The target was 2-amino-4-hydroxy-6-hydroxymethyldihydropteridine diphosphokinase from Moraxella: MIHQYIIALGSNHDSQMSFKIALDELKSWGDVDLSSVIIGKDFTGKTELIYHNAVMMIKLYKPMNYDKFNGVLKNIETQCGREQNNLKKDSLKKVAILKVPMDLDILAYYENDEWCIIKKRLPFKNHEKTGLIEIAPFLLMKPYS

The starting design was a 63-residue minibinder: MRELVEAYIRRLFAARDVLDIIDIFEEALEALLRRRGEPGFKEYLARVYREAKRALKERFGRG

The two are predicted to dock like this:
Amino acid sequence: MIHQYIIALGSNHDSQMSFKIALDELKSWGDVDLSSVIIGKDFTGKTELIYHNAVMMIKLYKPMNYDKFNGVLKNIETQCGREQNNLKKDSLKKVAILKVPMDLDILAYYENDEWCIIKKRLPFKNHEKTGLIEIAPFLLMKPYS
Amino acid sequence: MRELVEAYIRRLFAARDVLDIIDIFEEALEALLRRRGEPGFKEYLARVYREAKRALKERFGRG
Repeated sequence: MIHQYIIALGSNHDSQMSFKIALDELKSWGDVDLSSVIIGKDFTGKTELIYHNAVMMIKLYKPMNYDKFNGVLKNIETQCGREQNNLKKDSLKKVAILKVPMDLDILAYYENDEWCIIKKRLPFKNHEKTGLIEIAPFLLMKPYS
Repeated sequence: MRELVEAYIRRLFAARDVLDIIDIFEEALEALLRRRGEPGFKEYLARVYREAKRALKERFGRG
């Protein structure tokens, strides 16, 4: 039974609208706590696009397992226009990959009185670490000894 | 522990970019966790956390 998630938000296209849509939708599902939005250059170095990144903790009104909650996130990404941009034309494949209206990625979930990190997300990226410092610094404490 | 934490806080204040803040915070975290049994550990960790958060907001907060 999972009722808390930590997710990463990232956008390099129409970011103000995309963040508004994502926040409004996520607030219908639970109580949200969002980090500062960090604005920076493309982390891959491949484009001149400016990224907006943040991290959110959400406490769901009703518990959802990972697959169900991830489905909710995918629907929000679609609402932000990702799918409409990604699949139109041959040349659009390259353009769609570069433009990211919104990516919503689960970083961790709270289950059995502990936070569990999604292992494929390790090591956390720099633009995820900034929000984690603000929202959930305890995730950065693992795996120190 | 006080002197260690104050040194890290001064480094956070002097950081030039987000990468420096992340590096300093992670270094401070590792150093403090090695000393987690010492008096005041939680308070000093909270200080480092607050100052890292402040530094991030002053550098890059408010999109």

The site centered on a helical stretch of the target, with polar Asn126, Lys129, Thr130 and Glu134 beside a more hydrophobic surface of Ile133, Pro137, Leu140, Met141 and Tyr144. The binder faced it with its second and third helices. All structures and binding outcomes here were computed, not measured. Each variant was compared with the parent, the best design up to that point.

The first swap, L19R, replaced a leucine in binder helix 2 that rested against target Asn126. The short version for L19R: likely much worse binding. The variant could not be placed reliably on the target, so no contacts explained the result, though a long, charged side chain may have fitted poorly here. Leu19 stayed.

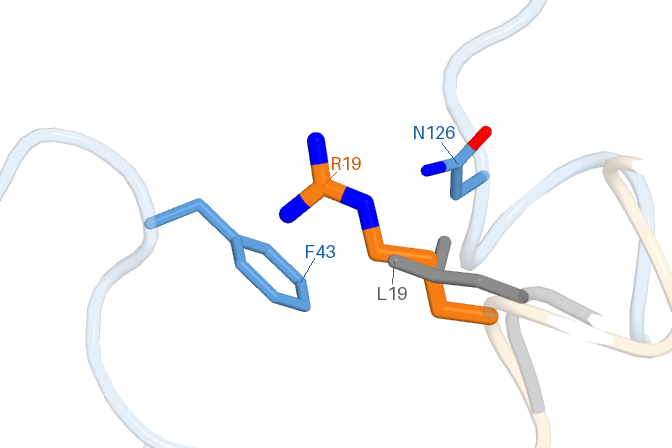
L19R near target Phe43 and Asn126, with the old side chain in gray, the new one in orange and target residues in blue. Only one of the repeated predictions is pictured each time, with dashes for its possible hydrogen bonds; the description keeps to bonds found in a majority of the models.

Y49F removed the hydroxyl from a helix 3 tyrosine that touched target Pro137 and hydrogen-bonded to the backbone of target Glu134. With Y49F, the predicted association improved greatly, and this variant became the parent. Phe49 lay against target Pro137 and Met141, while binder Leu56 and Lys57 gained contact with target Glu134. A purely nonpolar ring probably settled better into this hydrophobic patch, outweighing the lost hydrogen bond.

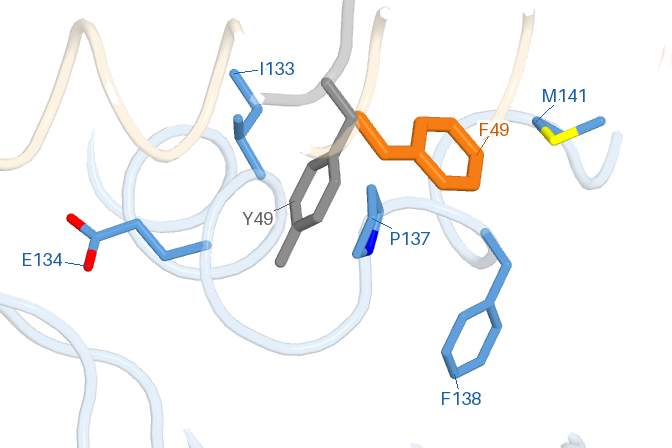
Y49F with target Ile133, Glu134, Pro137, Phe138 and Met141.

F49E exchanged that ring, seated on target Pro137 and Met141, for glutamate. Relative to the parent, F49E was predicted to make a far poorer binder. Glu49 reached only target Pro137, and binder Leu56 lost target Glu134. Carboxylates are costly to take out of water, and this greasy patch presumably offered little in return.

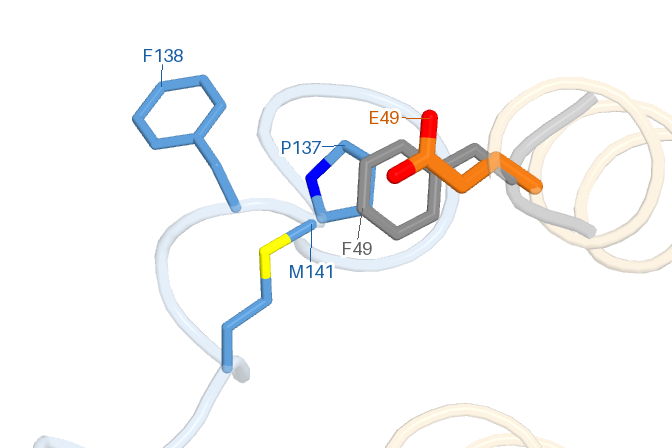
F49E with target Pro137, Phe138 and Met141.

E30R reversed the charge of a helix 2 residue that had no consistent target contact in the parent. In short, binding was likely unchanged. Arg30 leaned on target Tyr144 and hydrogen-bonded to it, but a surface bond that competes with water may bring little net gain. The parent kept Glu30.

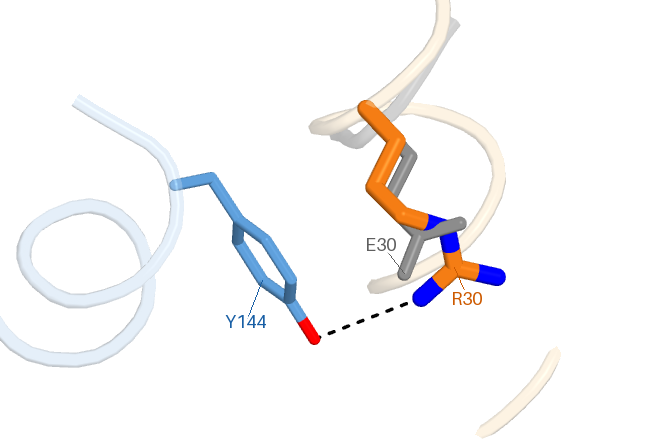
E30R beside target Tyr144.

The next variant combined F25L, L29A and K57R. In helix 2, Phe25 had touched target Ile133 and Leu140, and Leu29 target Leu140 and Met141; in helix 3, Lys57 had touched target Glu134. With these swaps, the modeled association deteriorated sharply. Leu25 kept only target Ile133, Ala29 met target Tyr144 instead of its former partners, and Arg57 made no lasting contact. Binder Phe49 and Lys53 picked up interactions, while binder Arg62 lost target Ile39. Thinner hydrophobic packing was a plausible cause, but no single swap could be blamed.

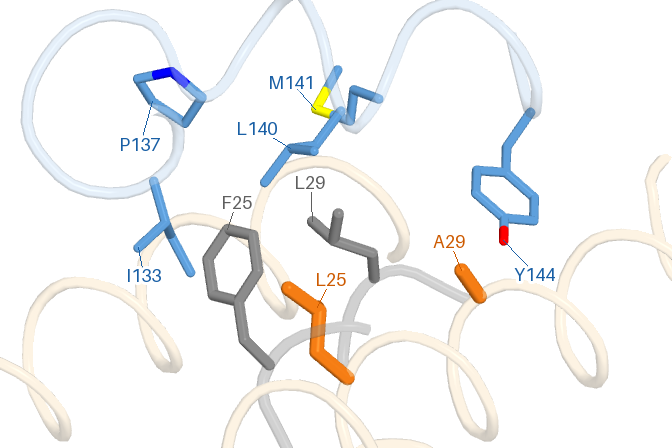
F25L and L29A with target Ile133, Pro137, Leu140, Met141 and Tyr144.

L45A shortened a helix 3 leucine that lay against target Met141. Compared with the parent, the variant was expected to bind far more poorly. Ala45 no longer engaged the target, and binder Val18, Leu56 and Lys57 lost contacts too. Such scattered losses suggested that, in this parent, trimming the leucine changed how the whole binder sat.

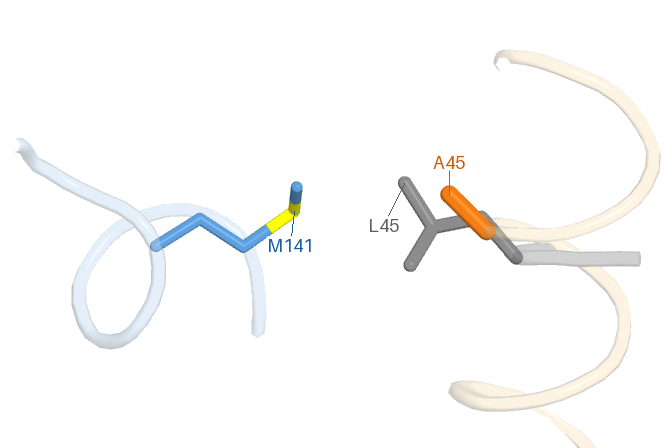
L45A beside target Met141.

I22N put an amide in place of a helix 2 isoleucine that touched target Asn126, Lys129 and Thr130. The short version for I22N: likely no change in binding. Asn22 stayed against the latter two and hydrogen-bonded to target Thr130 and the backbone of target Asn126, while binder Lys57 formed a salt bridge with target Glu134. In this polar area, such bonds apparently made up for lost hydrophobic contact. The swap was not carried forward.

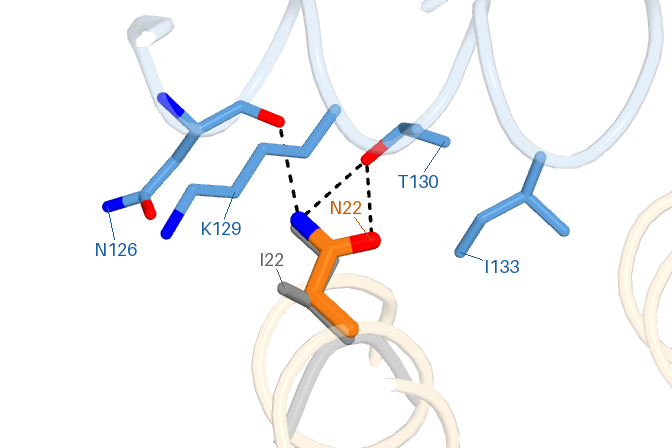
I22N with target Asn126, Lys129, Thr130 and Ile133.

E26Q neutralized a helix 2 glutamate that lay along target Lys129 and formed a salt bridge with it. Relative to the parent, E26Q made a poorer binder in the prediction. Gln26 still touched the lysine and hydrogen-bonded to it, but the salt bridge was gone, as was the contact of binder Leu56 with target Glu134. Since glutamine is close to glutamate in shape, the charge probably mattered.

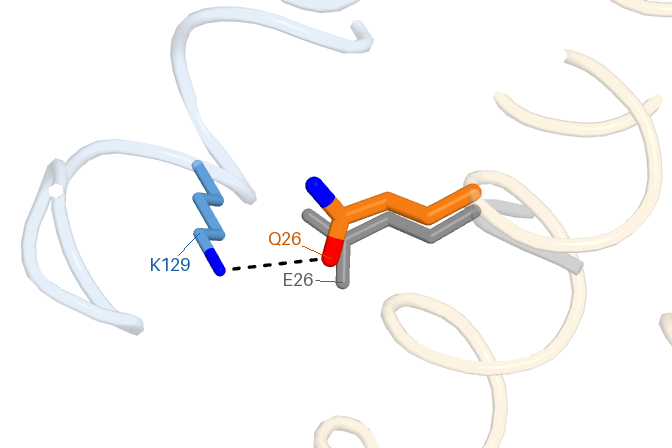
E26Q beside target Lys129.

E26V replaced the same partner of target Lys129 with a short, branched hydrocarbon. With E26V, the computed association weakened greatly. No dependable binding arrangement emerged, so there were no contacts to interpret. Valine lacks both the charge and the hydrogen bonding that glutamine retained, and it is less at home in a helix, which might explain the larger setback. Glu26 stayed.

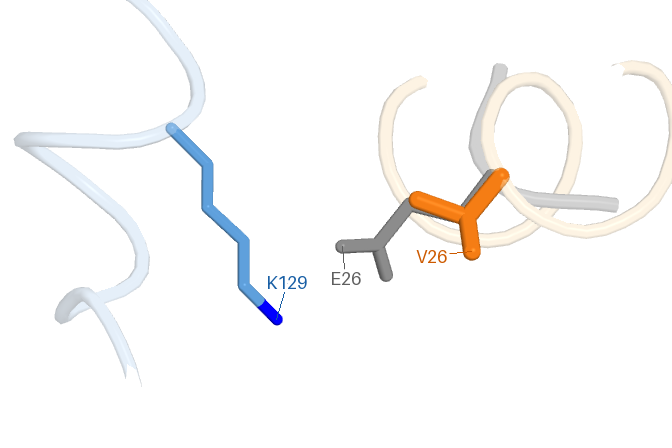
E26V beside target Lys129.

R62F changed a loop arginine near the binder's C terminus that touched target Ile39 and shared a backbone-to-backbone hydrogen bond with target Val37. In brief, binding was likely worse. Phe62 only grazed target Ser36, and binder Leu56 and Lys57 both lost target Glu134. This ring seemed unable to hold the tail in its earlier position.

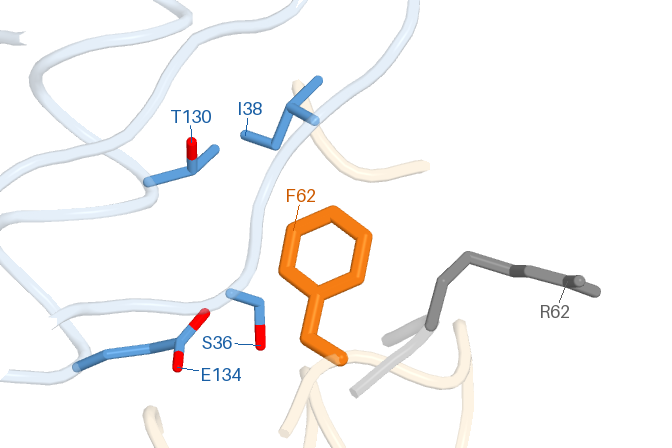
R62F, with the old binder overlaid on the new pose, near target Ser36, Ile38, Thr130 and Glu134.

F49L put leucine in place of the helix 3 ring that contacted target Pro137 and Met141. Against the parent, F49L was predicted to give a much poorer binder. Leu49 kept target Pro137 but missed Met141, and although binder Phe60 gained target Ile38, binder Val18, Leu56 and Lys57 lost contacts. Hydrophobicity alone appeared insufficient: of the residues tried here, only phenylalanine spanned both the proline and the methionine.

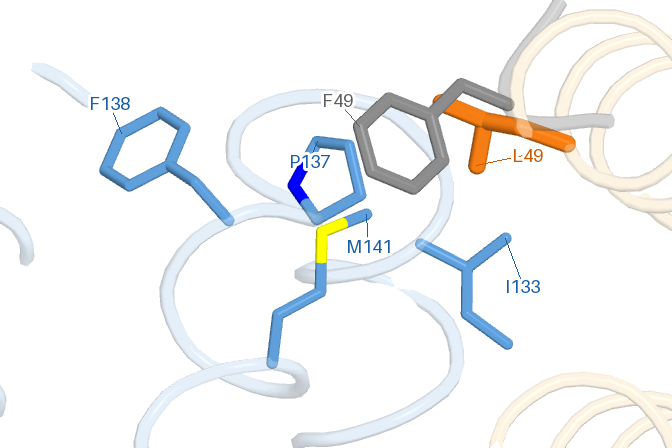
F49L with target Ile133, Pro137, Phe138 and Met141.

R62Y placed tyrosine at the loop position where arginine met target Val37 and Ile39. With R62Y, the modeled association improved, and the variant became the parent. Tyr62 kept the backbone bond to target Val37, nestled against target Val37, Ile39 and His52, and hydrogen-bonded to that histidine, though binder Lys57 lost target Glu134. Since phenylalanine had fared worse, the hydroxyl probably made the difference by giving the ring a polar anchor.

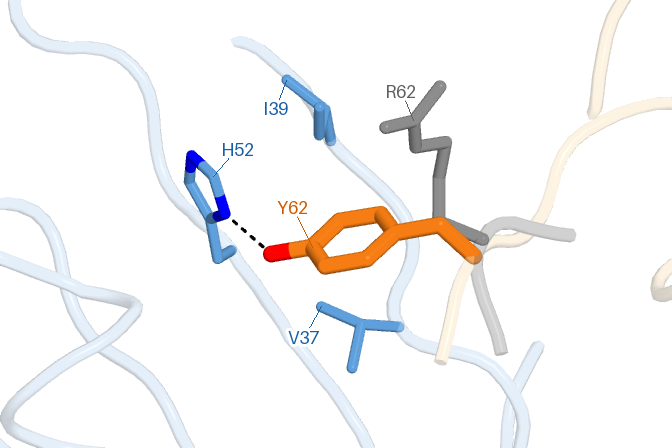
R62Y with target Val37, Ile39 and His52.

E6D shortened an acidic residue in binder helix 1 that had no regular partner on the target. The short version for E6D: likely the same binding. Asp6 found no partner either, as might be expected for a conservative swap away from the interface. The parent kept Glu6.

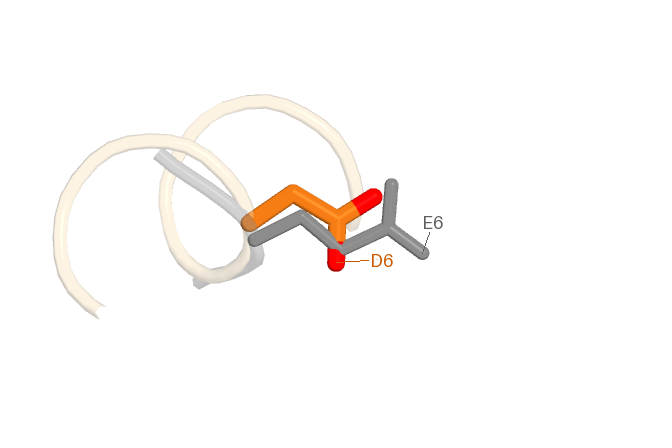
E6D, with no target residue near enough to be drawn.

V18A trimmed a helix 2 valine that rested on target Thr130. Relative to the parent, V18A was predicted to make a roughly equivalent binder. Ala18 merely brushed target Ile38 and Thr130, suggesting that the valine's contact contributed little. Val18 was retained.

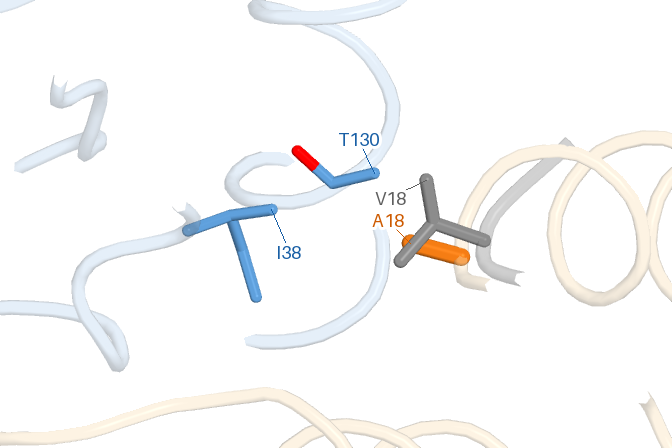
V18A with target Ile38 and Thr130.

L33K introduced a charge where a helix 2 leucine lay across target Met141 and Tyr144. With L33K, the predicted association deteriorated. Lys33 still touched the methionine and hydrogen-bonded to its backbone, but lost the tyrosine. Binder Phe49 gained target Phe138, whereas binder Leu56 and Tyr62 let go of target Glu134 and Val37, respectively. The new bond apparently could not repay the lost packing, and Leu33 stayed.

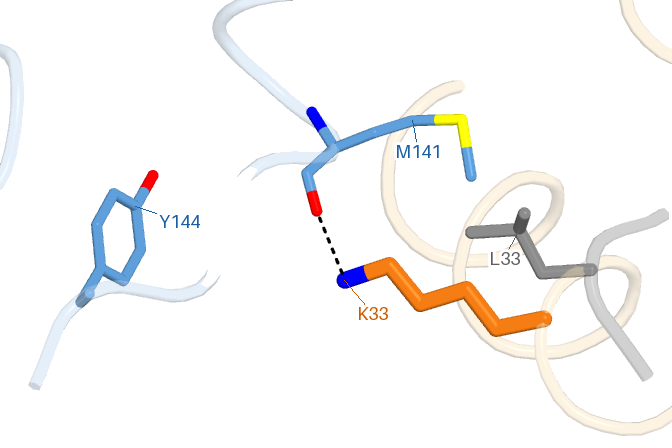
L33K with target Met141 and Tyr144.

Another variant combined I21L, E30R and L45S. In helix 2, Ile21 had no stable target contact and Glu30 only skimmed target Tyr144; in helix 3, Leu45 touched target Met141. Compared with the parent, the combination was predicted to be a better binder, and all three swaps were carried forward. Arg30 lay against target Tyr144 and hydrogen-bonded to it, as binder Glu26 now did too. Leu21 lightly touched target Ile133, and Ser45 grazed target Met141, which gained binder Leu32 as a neighbor. Binder Ile22, Leu56 and Tyr62 gave up some interactions.

E30R alone had been neutral in an earlier parent, and shrinking Leu45 to alanine had been very costly. Perhaps Leu32 here made up for the missing leucine while the bonds around target Tyr144 reinforced each other, but no one swap could take the credit.

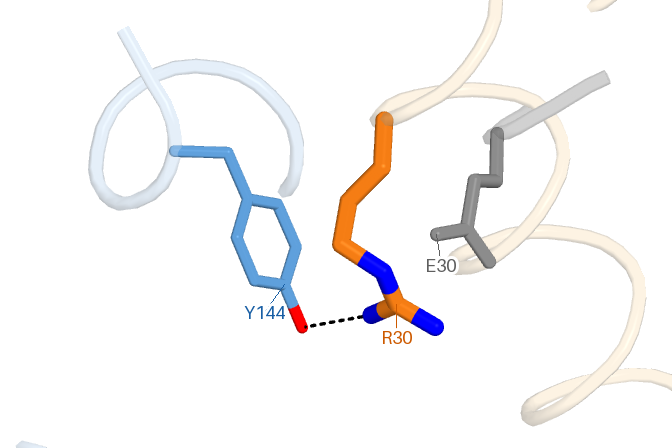
E30R beside target Tyr144.

V18T, R30M and R36D were also made together. In helix 2, Val18 had touched target Thr130 and Arg30 had bonded to target Tyr144, while binder loop residue Arg36 just reached target Ser145. The short version for this trio: likely much worse binding. Met30 stayed against the tyrosine without a hydrogen bond, and neither Thr18 nor Asp36 held a contact. Binder Leu32 lost target Met141, and binder Ile22 traded target Asn126 for Thr130. The missing bond or the more negative charge may have contributed, but the effects could not be separated. The parent was kept.

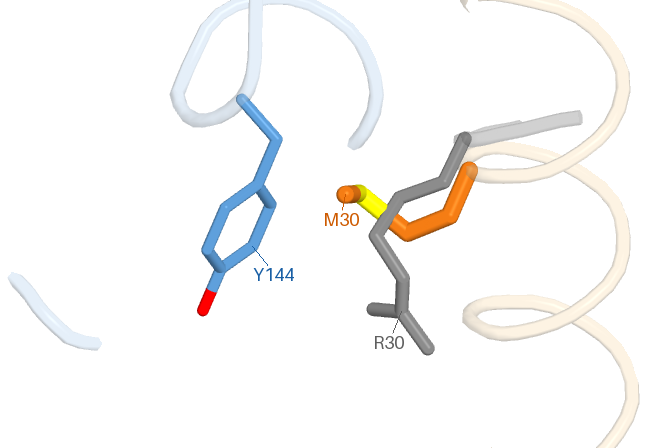
R30M beside target Tyr144.

The best design overall carried I21L, E30R, L45S, Y49F and R62Y, and was predicted to bind far better than the start, through a confidently modeled interface: MRELVEAYIRRLFAARDVLDLIDIFEEALRALLRRRGEPGFKEYSARVFREAKRALKERFGYG

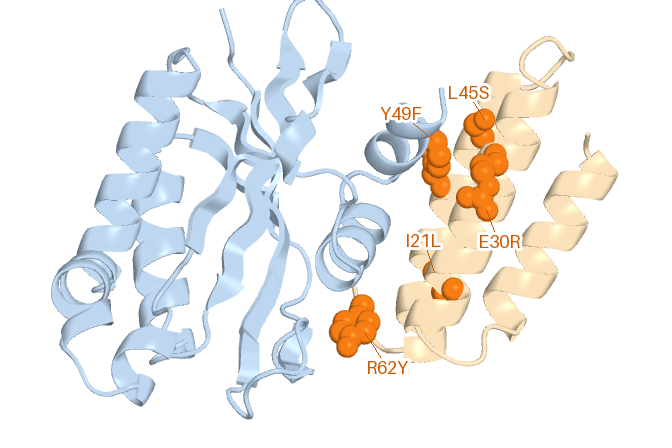
The whole final complex, with the target in pale blue, the binder in pale orange and side chains that differ from the start as orange spheres.

Taken together, the predictions favored a hydrophobic binder face over target Ile133, Pro137, Phe138, Leu140 and Met141. Binder position 49 did best with phenylalanine, far ahead of tyrosine, leucine or glutamate. Binder Phe25, Leu29, Leu32, Leu33, Phe41 and Leu56 completed that face, although most were not tested singly.

Around it, the predictions favored leucine at binder position 19, a negative charge at 26 opposite target Lys129, and arginine at 30 against target Tyr144 when accompanied by binder Leu21 and Ser45. Tyrosine was preferred at binder position 62, though its partners were uncertain, since the final model placed it on target Ser36 and Ile38. Binder positions 6, 18 and 22 tolerated the single swaps tried. The changes to avoid were adding charge at 19, 33 or 49, removing it at 26, and shrinking the central hydrophobic side chains with nothing to take their place.